Tuning a minibinder against a Knr4/Smi1-like protein

The surface this binder covers is a patchwork of helix, strand and loop, where aromatic side chains lie among acidic and other polar ones. It belongs to a Knr4/Smi1-like domain-containing protein from Prevotellaceae. All structures and changes in binding described here come from computation, not experiment.

The target sequence: MDFQVLSKAKADIHSIEQELSVSIPADYKAFLIEHNGICTENTIVRIEAIEEETLLNVLFGSDPQLNRALTLEYWNTEYKDDIPESALLIGDFQDGGFLLLIPAGNDKGVYYYDHAYTFESSDDDGNTYFLADTFDAFINSLK

The starting minibinder, 87 residues long: MNKEEAKAIARLYANEPERLKDKLIELGYTKEDLIQIYEITEEEVKEIKKSGSSSSSSLGFRKVNKERILRNAEEFLEVLKEIIENF

Predicted complex (target, then binder):
């Protein structure tokens, strides 16, 4: 995967978890510490359940000097009432979806969240599509 | 604002056209920032149209719905134009 790192600062994991009231899993935490946000242009993501493909855009970072549109804090605050309480929006796709992380429980995983109902299959009963069991599994599946 | 960040931001907001006007105002972008984002998005629209008119994806395992991306980008350009004109 070809990408650019958004911030050279080290992510403050404790501050993120405190502000967003979430527990960040160890694999995603390690990624944030090593790469405090990224953007990419040509990274294809396949959504097997609906046989669609999209392009990854941003994995959000956390840095007061970073444009707020590229941060975890901004998007998770804006969508707090739209996502499960423990879930975390961790990035977006060029066609409009979000990358959603559910860190624990029966629904643990990484998902494409079609919040705008872009796909015909998306409705009030199902607009979230499984991508991987863990953040590392998701990242390692990318080219 | 550097070019790669501007591209990423333009793509983020192209997918939120109905919320976009209020969000751009809240985020405190300068008029110059919005013009830069507009120009980058306009160039991406031109590139998508050029690619879509001359080729098909033959990668076998990968299909990208450029039609959705293009439609969202064109709506975003309309919203940006309105904001810039009223800035």
């Amino acid at each position: 995967m070809d990408f650019q790192v958004l911030s050279k600062a080290k992510a403050d994991i404790h501050s993120i978890e405190q502000e967003l009231s979430v527990s960040i899993p160890a694999d995603y935490k390690a990624f944030l510490i090593e790469h405090n946000g990224i953007c990419t242009e040509n990274t294809i993501v396949r959504i097997e359940a609906i046989e669609e493909e999209t392009l990854l855009n941003v994995l959000f970072g956390s840095d007061p000097q970073l444009n707020r549109a590229l941060t975890l804090e901004y998007w998770n605050t804006e969508y707090k009432d739209d996502i499960p309480e423990s879930a975390l929006l961790i990035g977006d796709f060029q066609d409009g979806g979000f990358l959603l992380l559910i860190p624990a429980g029966n629904d643990k995983g990484v998902y494409y969240y079609d919040h705008a109902y872009t796909f015909e299959s998306s409705d009030d009963d199902g607009n979230t599509y499984f991508l991987a069991d863990t953040f590392d599994a998701f990242i390692n599946s990318l080219k | 604002m550097n070019k790669e960040e501007a591209k990423a931001i333009a793509r983020l907001y192209a997918n939120e056209p109905e919320r976009l006007k209020d969000k751009l105002i809240e985020l405190g972008y300068t008029k110059e920032d919005l013009i830069q984002i507009y120009e980058i998005t306009e160039e991406e629209v031109k590139e998508i149209k050029k690619s879509g008119s001359s080729s098909s994806s033959s990668l076998g395992f990968r299909k990208v719905n450029k039609e959705r991306i293009l439609r969202n980008a064109e709506e975003f350009l309309e919203v940006l134009k309105e904001i810039i004109e009223n800035f």

Each round makes one or more substitutions in the incumbent, the best binder so far, and compares the variant with it.

Can you say whether E26D raises predicted binding? It does, greatly. In the binder's second helix, Glu26 sits near the target's Glu78, like charge against like. The shorter Asp26 makes no steady contact, which probably eases the repulsion. The binder's Tyr13 also gains packing and a hydrogen bond with the target's Tyr74. This variant becomes the incumbent.

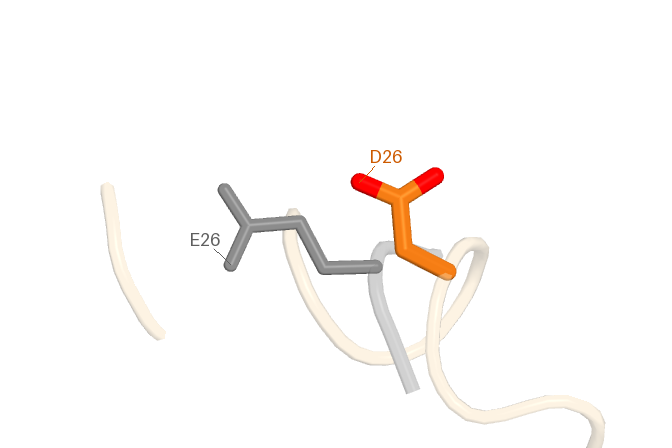
E26D, with no target residue near enough to draw; close-ups show the old side chain in gray, the new in orange and target residues in blue. In every panel, a dashed line is a polar contact in that particular model; the discussion ignores those that don't recur across predictions.

Does E4L+R11Y make the binder stickier to the target? No, it is predicted to be far less sticky. Both positions lie in the first helix. Leu4 trades the target's Gln4 for Leu6 and Cys39, while Tyr11 keeps arginine's packing on the target's Asn57 and Gln94 but loses its salt bridge to Glu41. The pose shifts, and this round cannot apportion the blame.

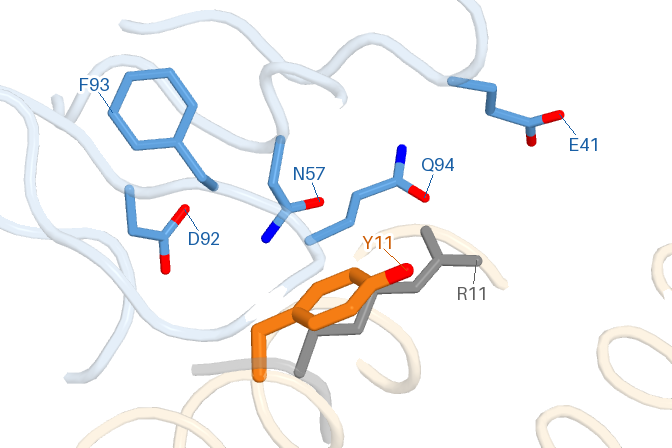
R11Y with target residues Glu41, Asn57 and Gln94.

In which direction does K23L+S57K push predicted binding? Steeply downward. Leucine at position 23, in the second helix, gives up lysine's salt bridge to the target's Glu78. In a binder loop, Ser57 has no steady partner, and Lys57 only grazes the target's Asn42. The binder settles differently, and either substitution could be responsible.

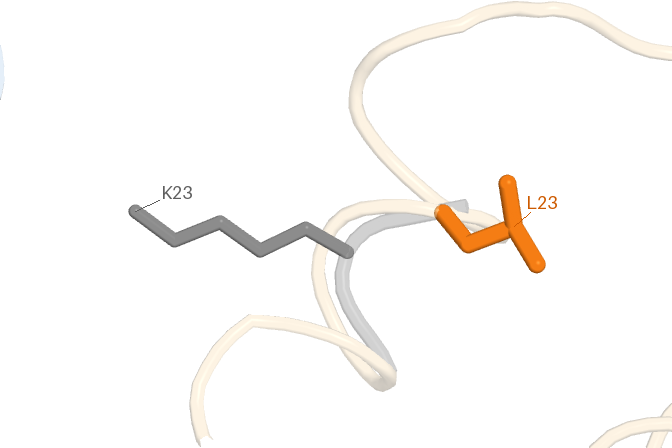
K23L, with the old binder laid onto the new pose and no target residue within drawing range.

Is it true that K23L alone and the incumbent bind about equally? No, the variant is predicted to bind far worse. Leu23 rests against the target's Tyr74 but cannot pair with Glu78. The pose moves, and the binder's Tyr13 loses its hold on Tyr74. Lysine's particular reach and charge seem to suit this acidic edge.

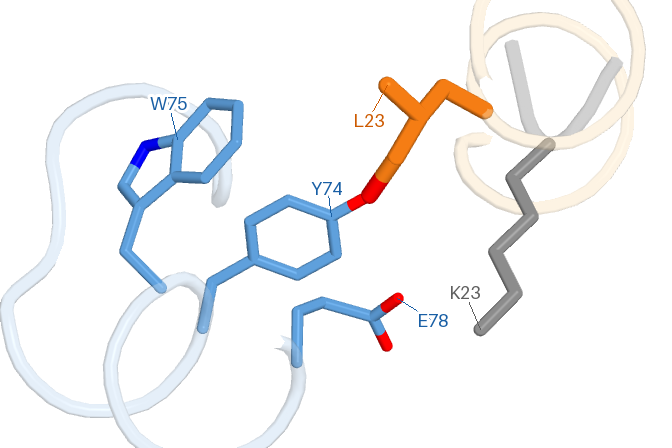
K23L beside the target's Tyr74, Trp75 and Glu78.

Can you tell whether L12F raises predicted binding? It doesn't; it lowers it sharply. Leu12, in the first helix, nestles against the target's Phe60, Trp75 and Asp92. Phenylalanine keeps only Trp75, and the binder shifts. Both side chains are hydrophobic, so the likely trouble is fitting a broad, rigid ring into a space that suits leucine.

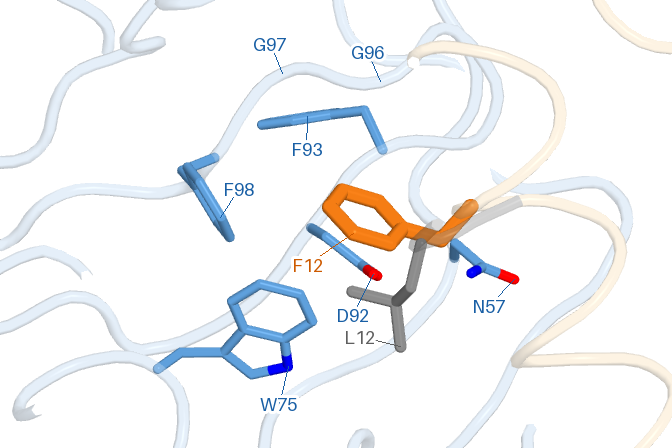
L12F among the target's Trp75, Asp92 and Phe98.

Does N65P make the binder stickier? No, the prediction is far less sticky. The binder's loop residue Asn65 lies against the target's Thr118, and their backbones share a hydrogen bond. Proline lacks an amide hydrogen and restricts the backbone, so it may disrupt that pairing. This remains a guess, because the variant yields no trustworthy pose.

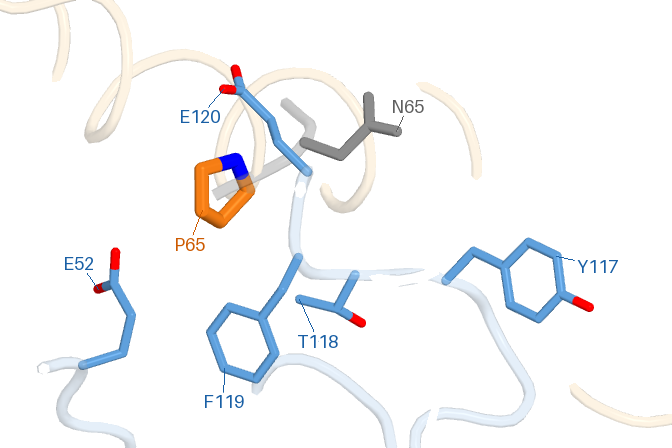
N65P laid onto the earlier design's pose, near the target's Tyr117, Thr118 and Phe119.

Which way does E16D push predicted binding? Far downward. From the loop after the first helix, Glu16 packs against the target's Trp75, Tyr79 and His115 and hydrogen-bonds to the last two. Asp16 merely brushes His115 and Ala116. The charge is unchanged, but a side chain one carbon shorter apparently cannot reach those partners.

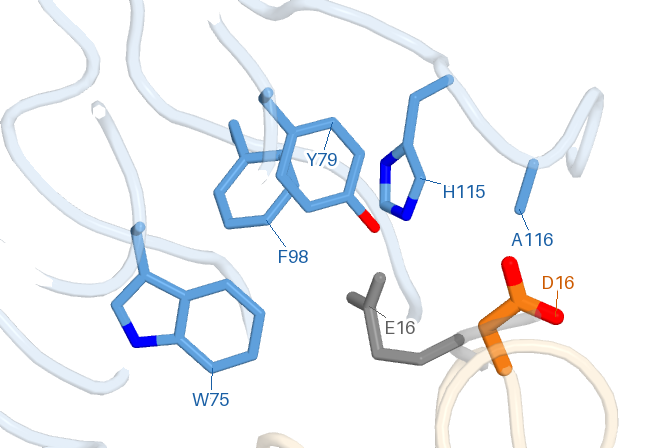
E16D with the target's Trp75, Tyr79, His115 and Ala116.

True or false: the F61L variant and the incumbent bind about equally? False; the variant is predicted to bind worse. The binder's loop residue Phe61 has only a glancing contact with the target's Glu52, and Leu61 has no lasting one. The pose shifts and the binder's Tyr13 leaves the target's Tyr74 and Trp75, but so small a local change hardly explains why.

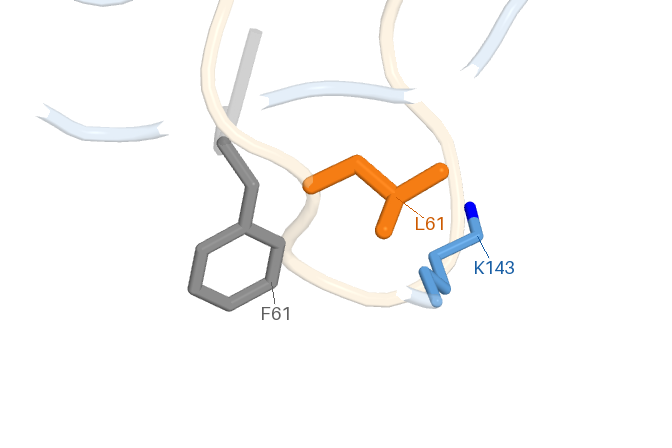
F61L near the target's Lys143, with the old binder laid onto the new pose.

Can you say whether K23R raises predicted binding? It doesn't; it lowers it greatly. Arg23 retains the salt bridge to the target's Glu78 and adds packing on Trp75 and Glu78. Yet the pose shifts, and the binder's Tyr13 again parts from the target's Tyr74. Positive charge is evidently not enough here, and arginine's bulkier tip may be hard to accommodate.

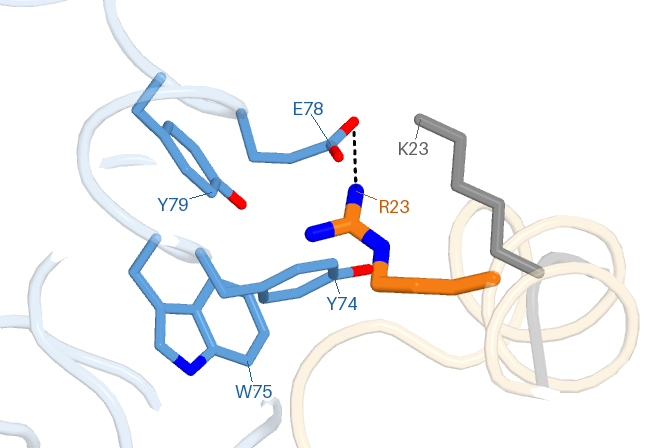
K23R beside the target's Tyr74, Trp75, Glu78 and Tyr79.

Does E16N make the binder stickier? No, it is predicted to be less sticky. Asn16 preserves the packing on the target's Trp75 and the hydrogen bond to Tyr79, but loses His115 as the pose changes. Asparagine and aspartate are both shorter than glutamate, which suggests that reach is what lets this position hold both hydrogen-bond partners.

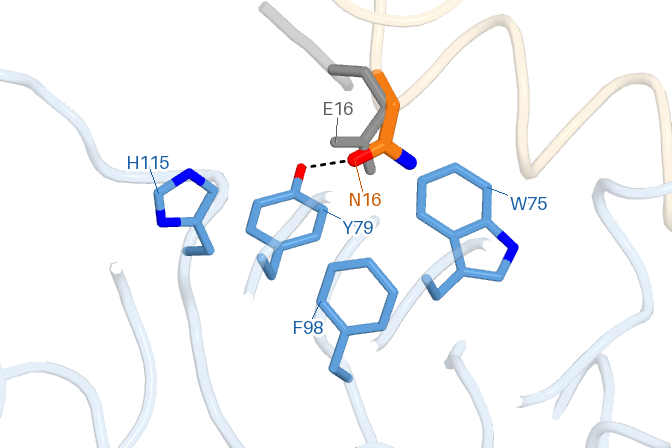
E16N with the target's Trp75, Tyr79 and His115.

In which direction does D22K+R62M push predicted binding? Upward. Position 22, in the second helix, has no steady target contact before or after. In a binder loop, Arg62 hydrogen-bonds to the backbone of the target's Glu53 and forms a salt bridge with Asp95, whereas Met62 simply packs against Glu53. Lys22 might complement the acidic target from a distance, but the contacts don't explain the gain, and neither substitution can claim it alone. Both enter the incumbent.

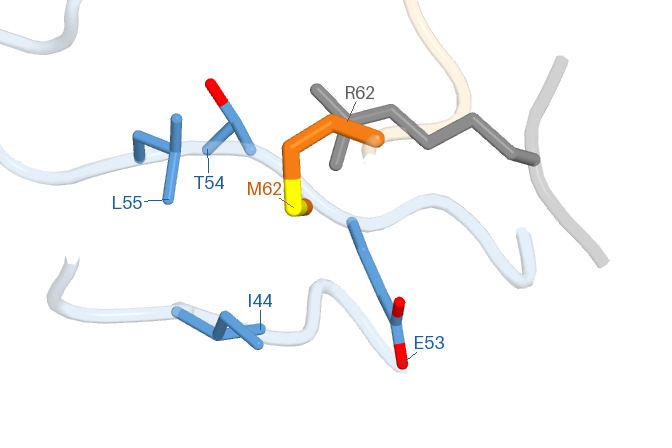
R62M near the target's Ile44, Glu53 and Leu55, with the old binder laid onto the new pose.

Is it true that the E4K variant and the incumbent bind about equally? No, the variant is predicted to bind far worse. Near the start of the first helix, Lys4 packs against the target's Gln4 just as Glu4 does. A positive charge might seem attractive near the target's Glu41, but no salt bridge to it appears. The contacts leave this drop unexplained.

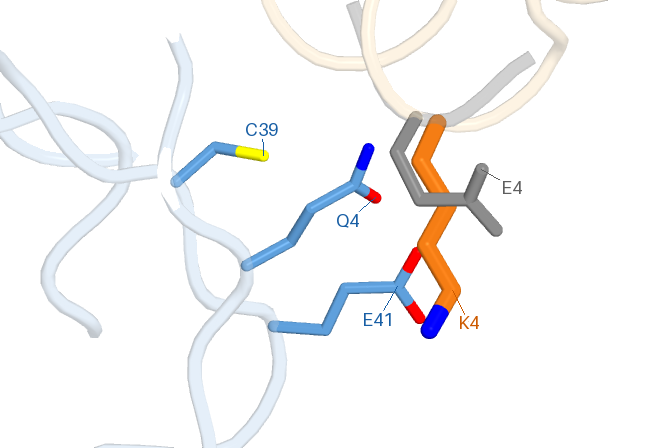
E4K with the target's Gln4, Cys39 and Glu41.

Can you tell whether K23R+R68G raises predicted binding? It doesn't; it lowers it. Arg23 again keeps the salt bridge to the target's Glu78. In the fourth helix, Arg68 packs on the target's Thr118 and hydrogen-bonds to its backbone, and glycine loses both contacts. Glycine may also loosen the helix, but K23R has already fared badly alone, so the cost of R68G is uncertain.

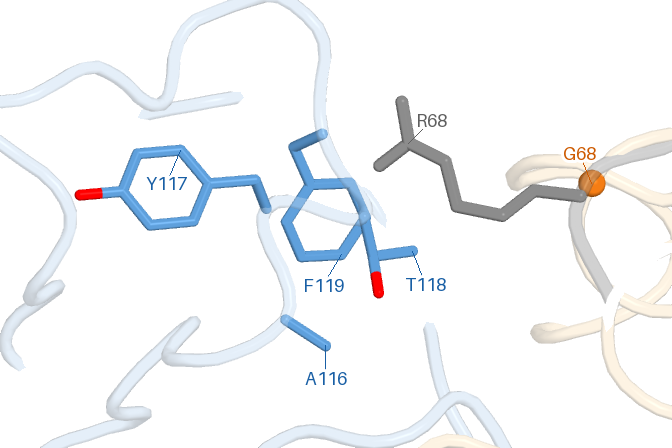
R68G beside the target's Tyr117, Thr118 and Phe119.

Does R11Y by itself make the binder stickier? Yes, it is predicted to be stickier. Tyr11 gives up the salt bridge to the target's Glu41 but still packs on Asn57 and Gln94, whose flat amide groups may suit an aromatic ring. Farther along, the binder's Lys63 and Asn65 gain backbone hydrogen bonds to the target's Glu120 and Thr118, respectively. R11Y joins the incumbent, despite its earlier showing alongside E4L.

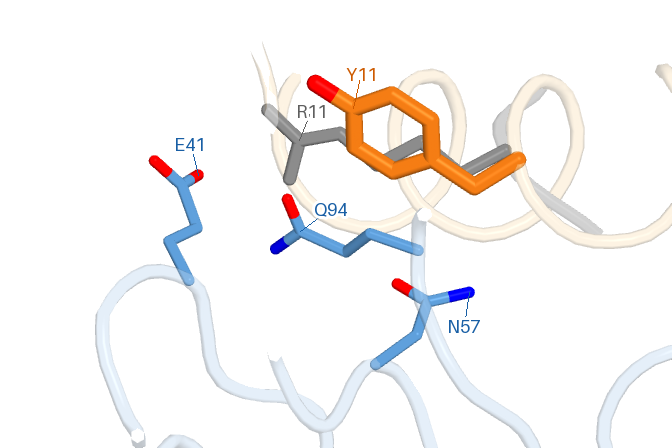
R11Y with the target's Glu41, Asn57 and Gln94.

Which way does L12F push predicted binding in this new background? Steeply downward. Leu12 still sits against the target's Phe60, Trp75 and Asp92, while the phenylalanine variant cannot be placed with confidence. Its contacts are therefore unknown, but a second large drop supports the idea of a snug site.

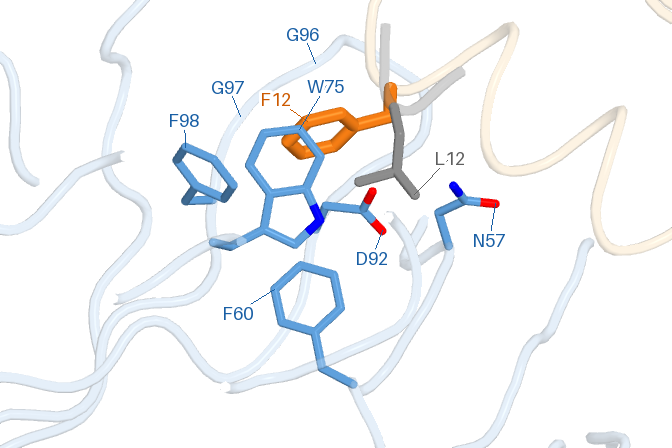
L12F among the target's Phe60, Trp75, Asp92 and Phe98.

True or false: E4L alone leaves binding about equal to the incumbent's? False; the variant is predicted to bind worse. Leu4 keeps the contact with the target's Gln4 and adds Cys39 and Glu41. However, the binder's Tyr11 leaves the target's Asn57, and its Lys63 loses the target's Glu52 and Glu120. Extra local packing need not help the whole interface, and E4L may account for some of its earlier pair's decline.

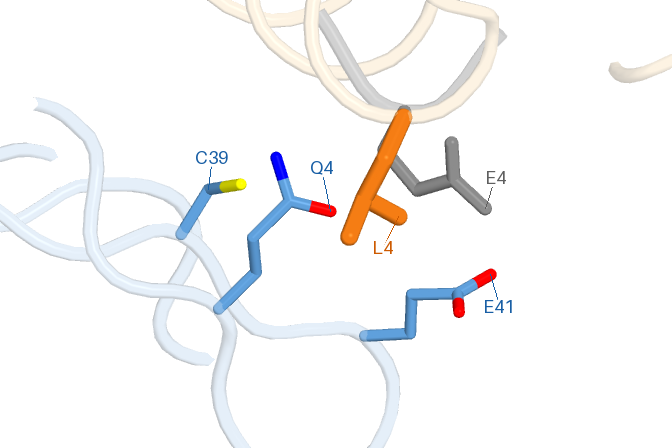
E4L with the target's Gln4, Cys39 and Glu41.

Can you say whether L59G raises predicted binding? It doesn't; it lowers it. Neither residue at this loop position touches the target steadily. Nearby, though, the binder's Lys63 loses its backbone bond to the target's Glu120, and Val64 comes off the target's Thr118 and Phe119. Glycine's flexibility may unsettle the loop that presents them.

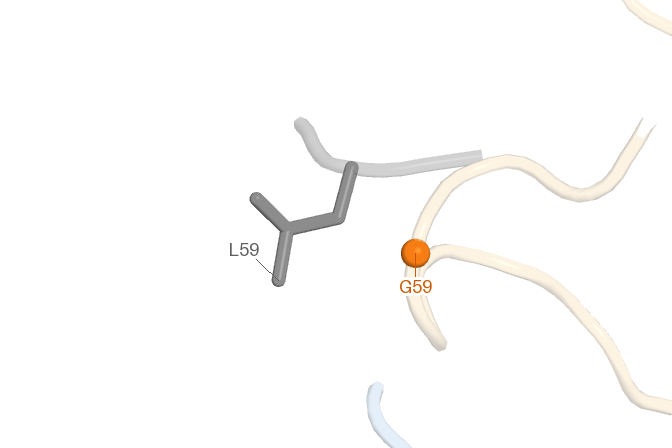
L59G, with the old binder laid onto the new pose and no target residue close enough to show.

Does S57K alone make the binder stickier? No, it is predicted to be far less sticky. Neither Ser57 nor Lys57 has a stable target contact, yet the binder's Lys63 and Asn65 lose their backbone bonds to the target's Glu120 and Thr118. The effect is probably indirect, through the shape of the loop.

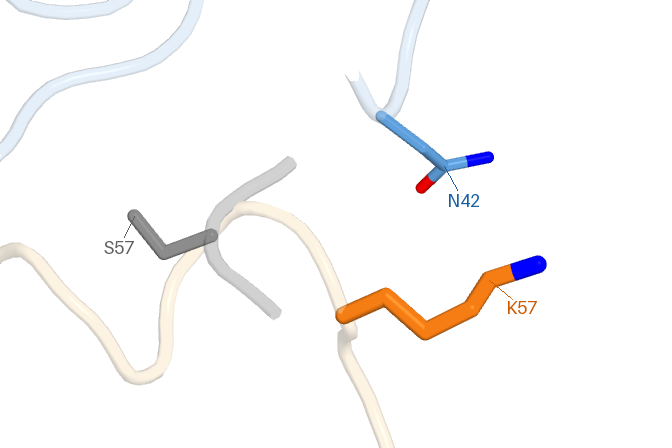
S57K near the target's Asn42, with the old binder laid onto the new pose.

The best design overall carries R11Y+D22K+E26D+R62M. It is predicted to bind far better than the starting design, and its modelled interface is a confident one.

Its sequence: MNKEEAKAIAYLYANEPERLKKKLIDLGYTKEDLIQIYEITEEEVKEIKKSGSSSSSSLGFMKVNKERILRNAEEFLEVLKEIIENF

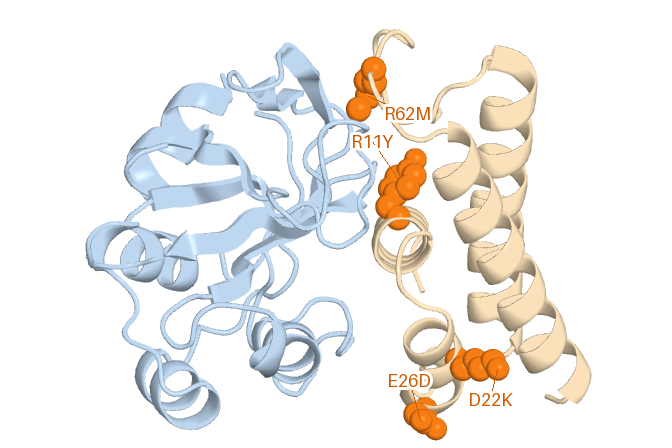
The final complex, with the target in pale blue, the binder in pale orange and the side chains that differ from the start as orange spheres.

The predictions favor a binder that fits closely around the target's Trp75. That means a compact, hydrophobic Leu12, a Glu16 long enough to hydrogen-bond to both Tyr79 and His115 on the target, and Tyr13 bonded to the target's Tyr74. Facing the target's Glu78, they favor lysine at binder position 23 and the shorter acid, aspartate, at 26. Tyrosine at 11 suits the target's Asn57 and Gln94, glutamate is the best residue tried at 4, and Lys22 and Met62 are supported only as a pair.

They also favor a binder loop whose residues 63 to 65 lie along the target's Thr118 to Glu120, held by backbone hydrogen bonds. The changes to avoid are phenylalanine at 12, shorter side chains at 16, leucine or arginine at 23, and proline at 65. Lysine at 57, glycine at 59 and leucine at 61 are disfavored too, even though those positions make little or no direct contact with the target.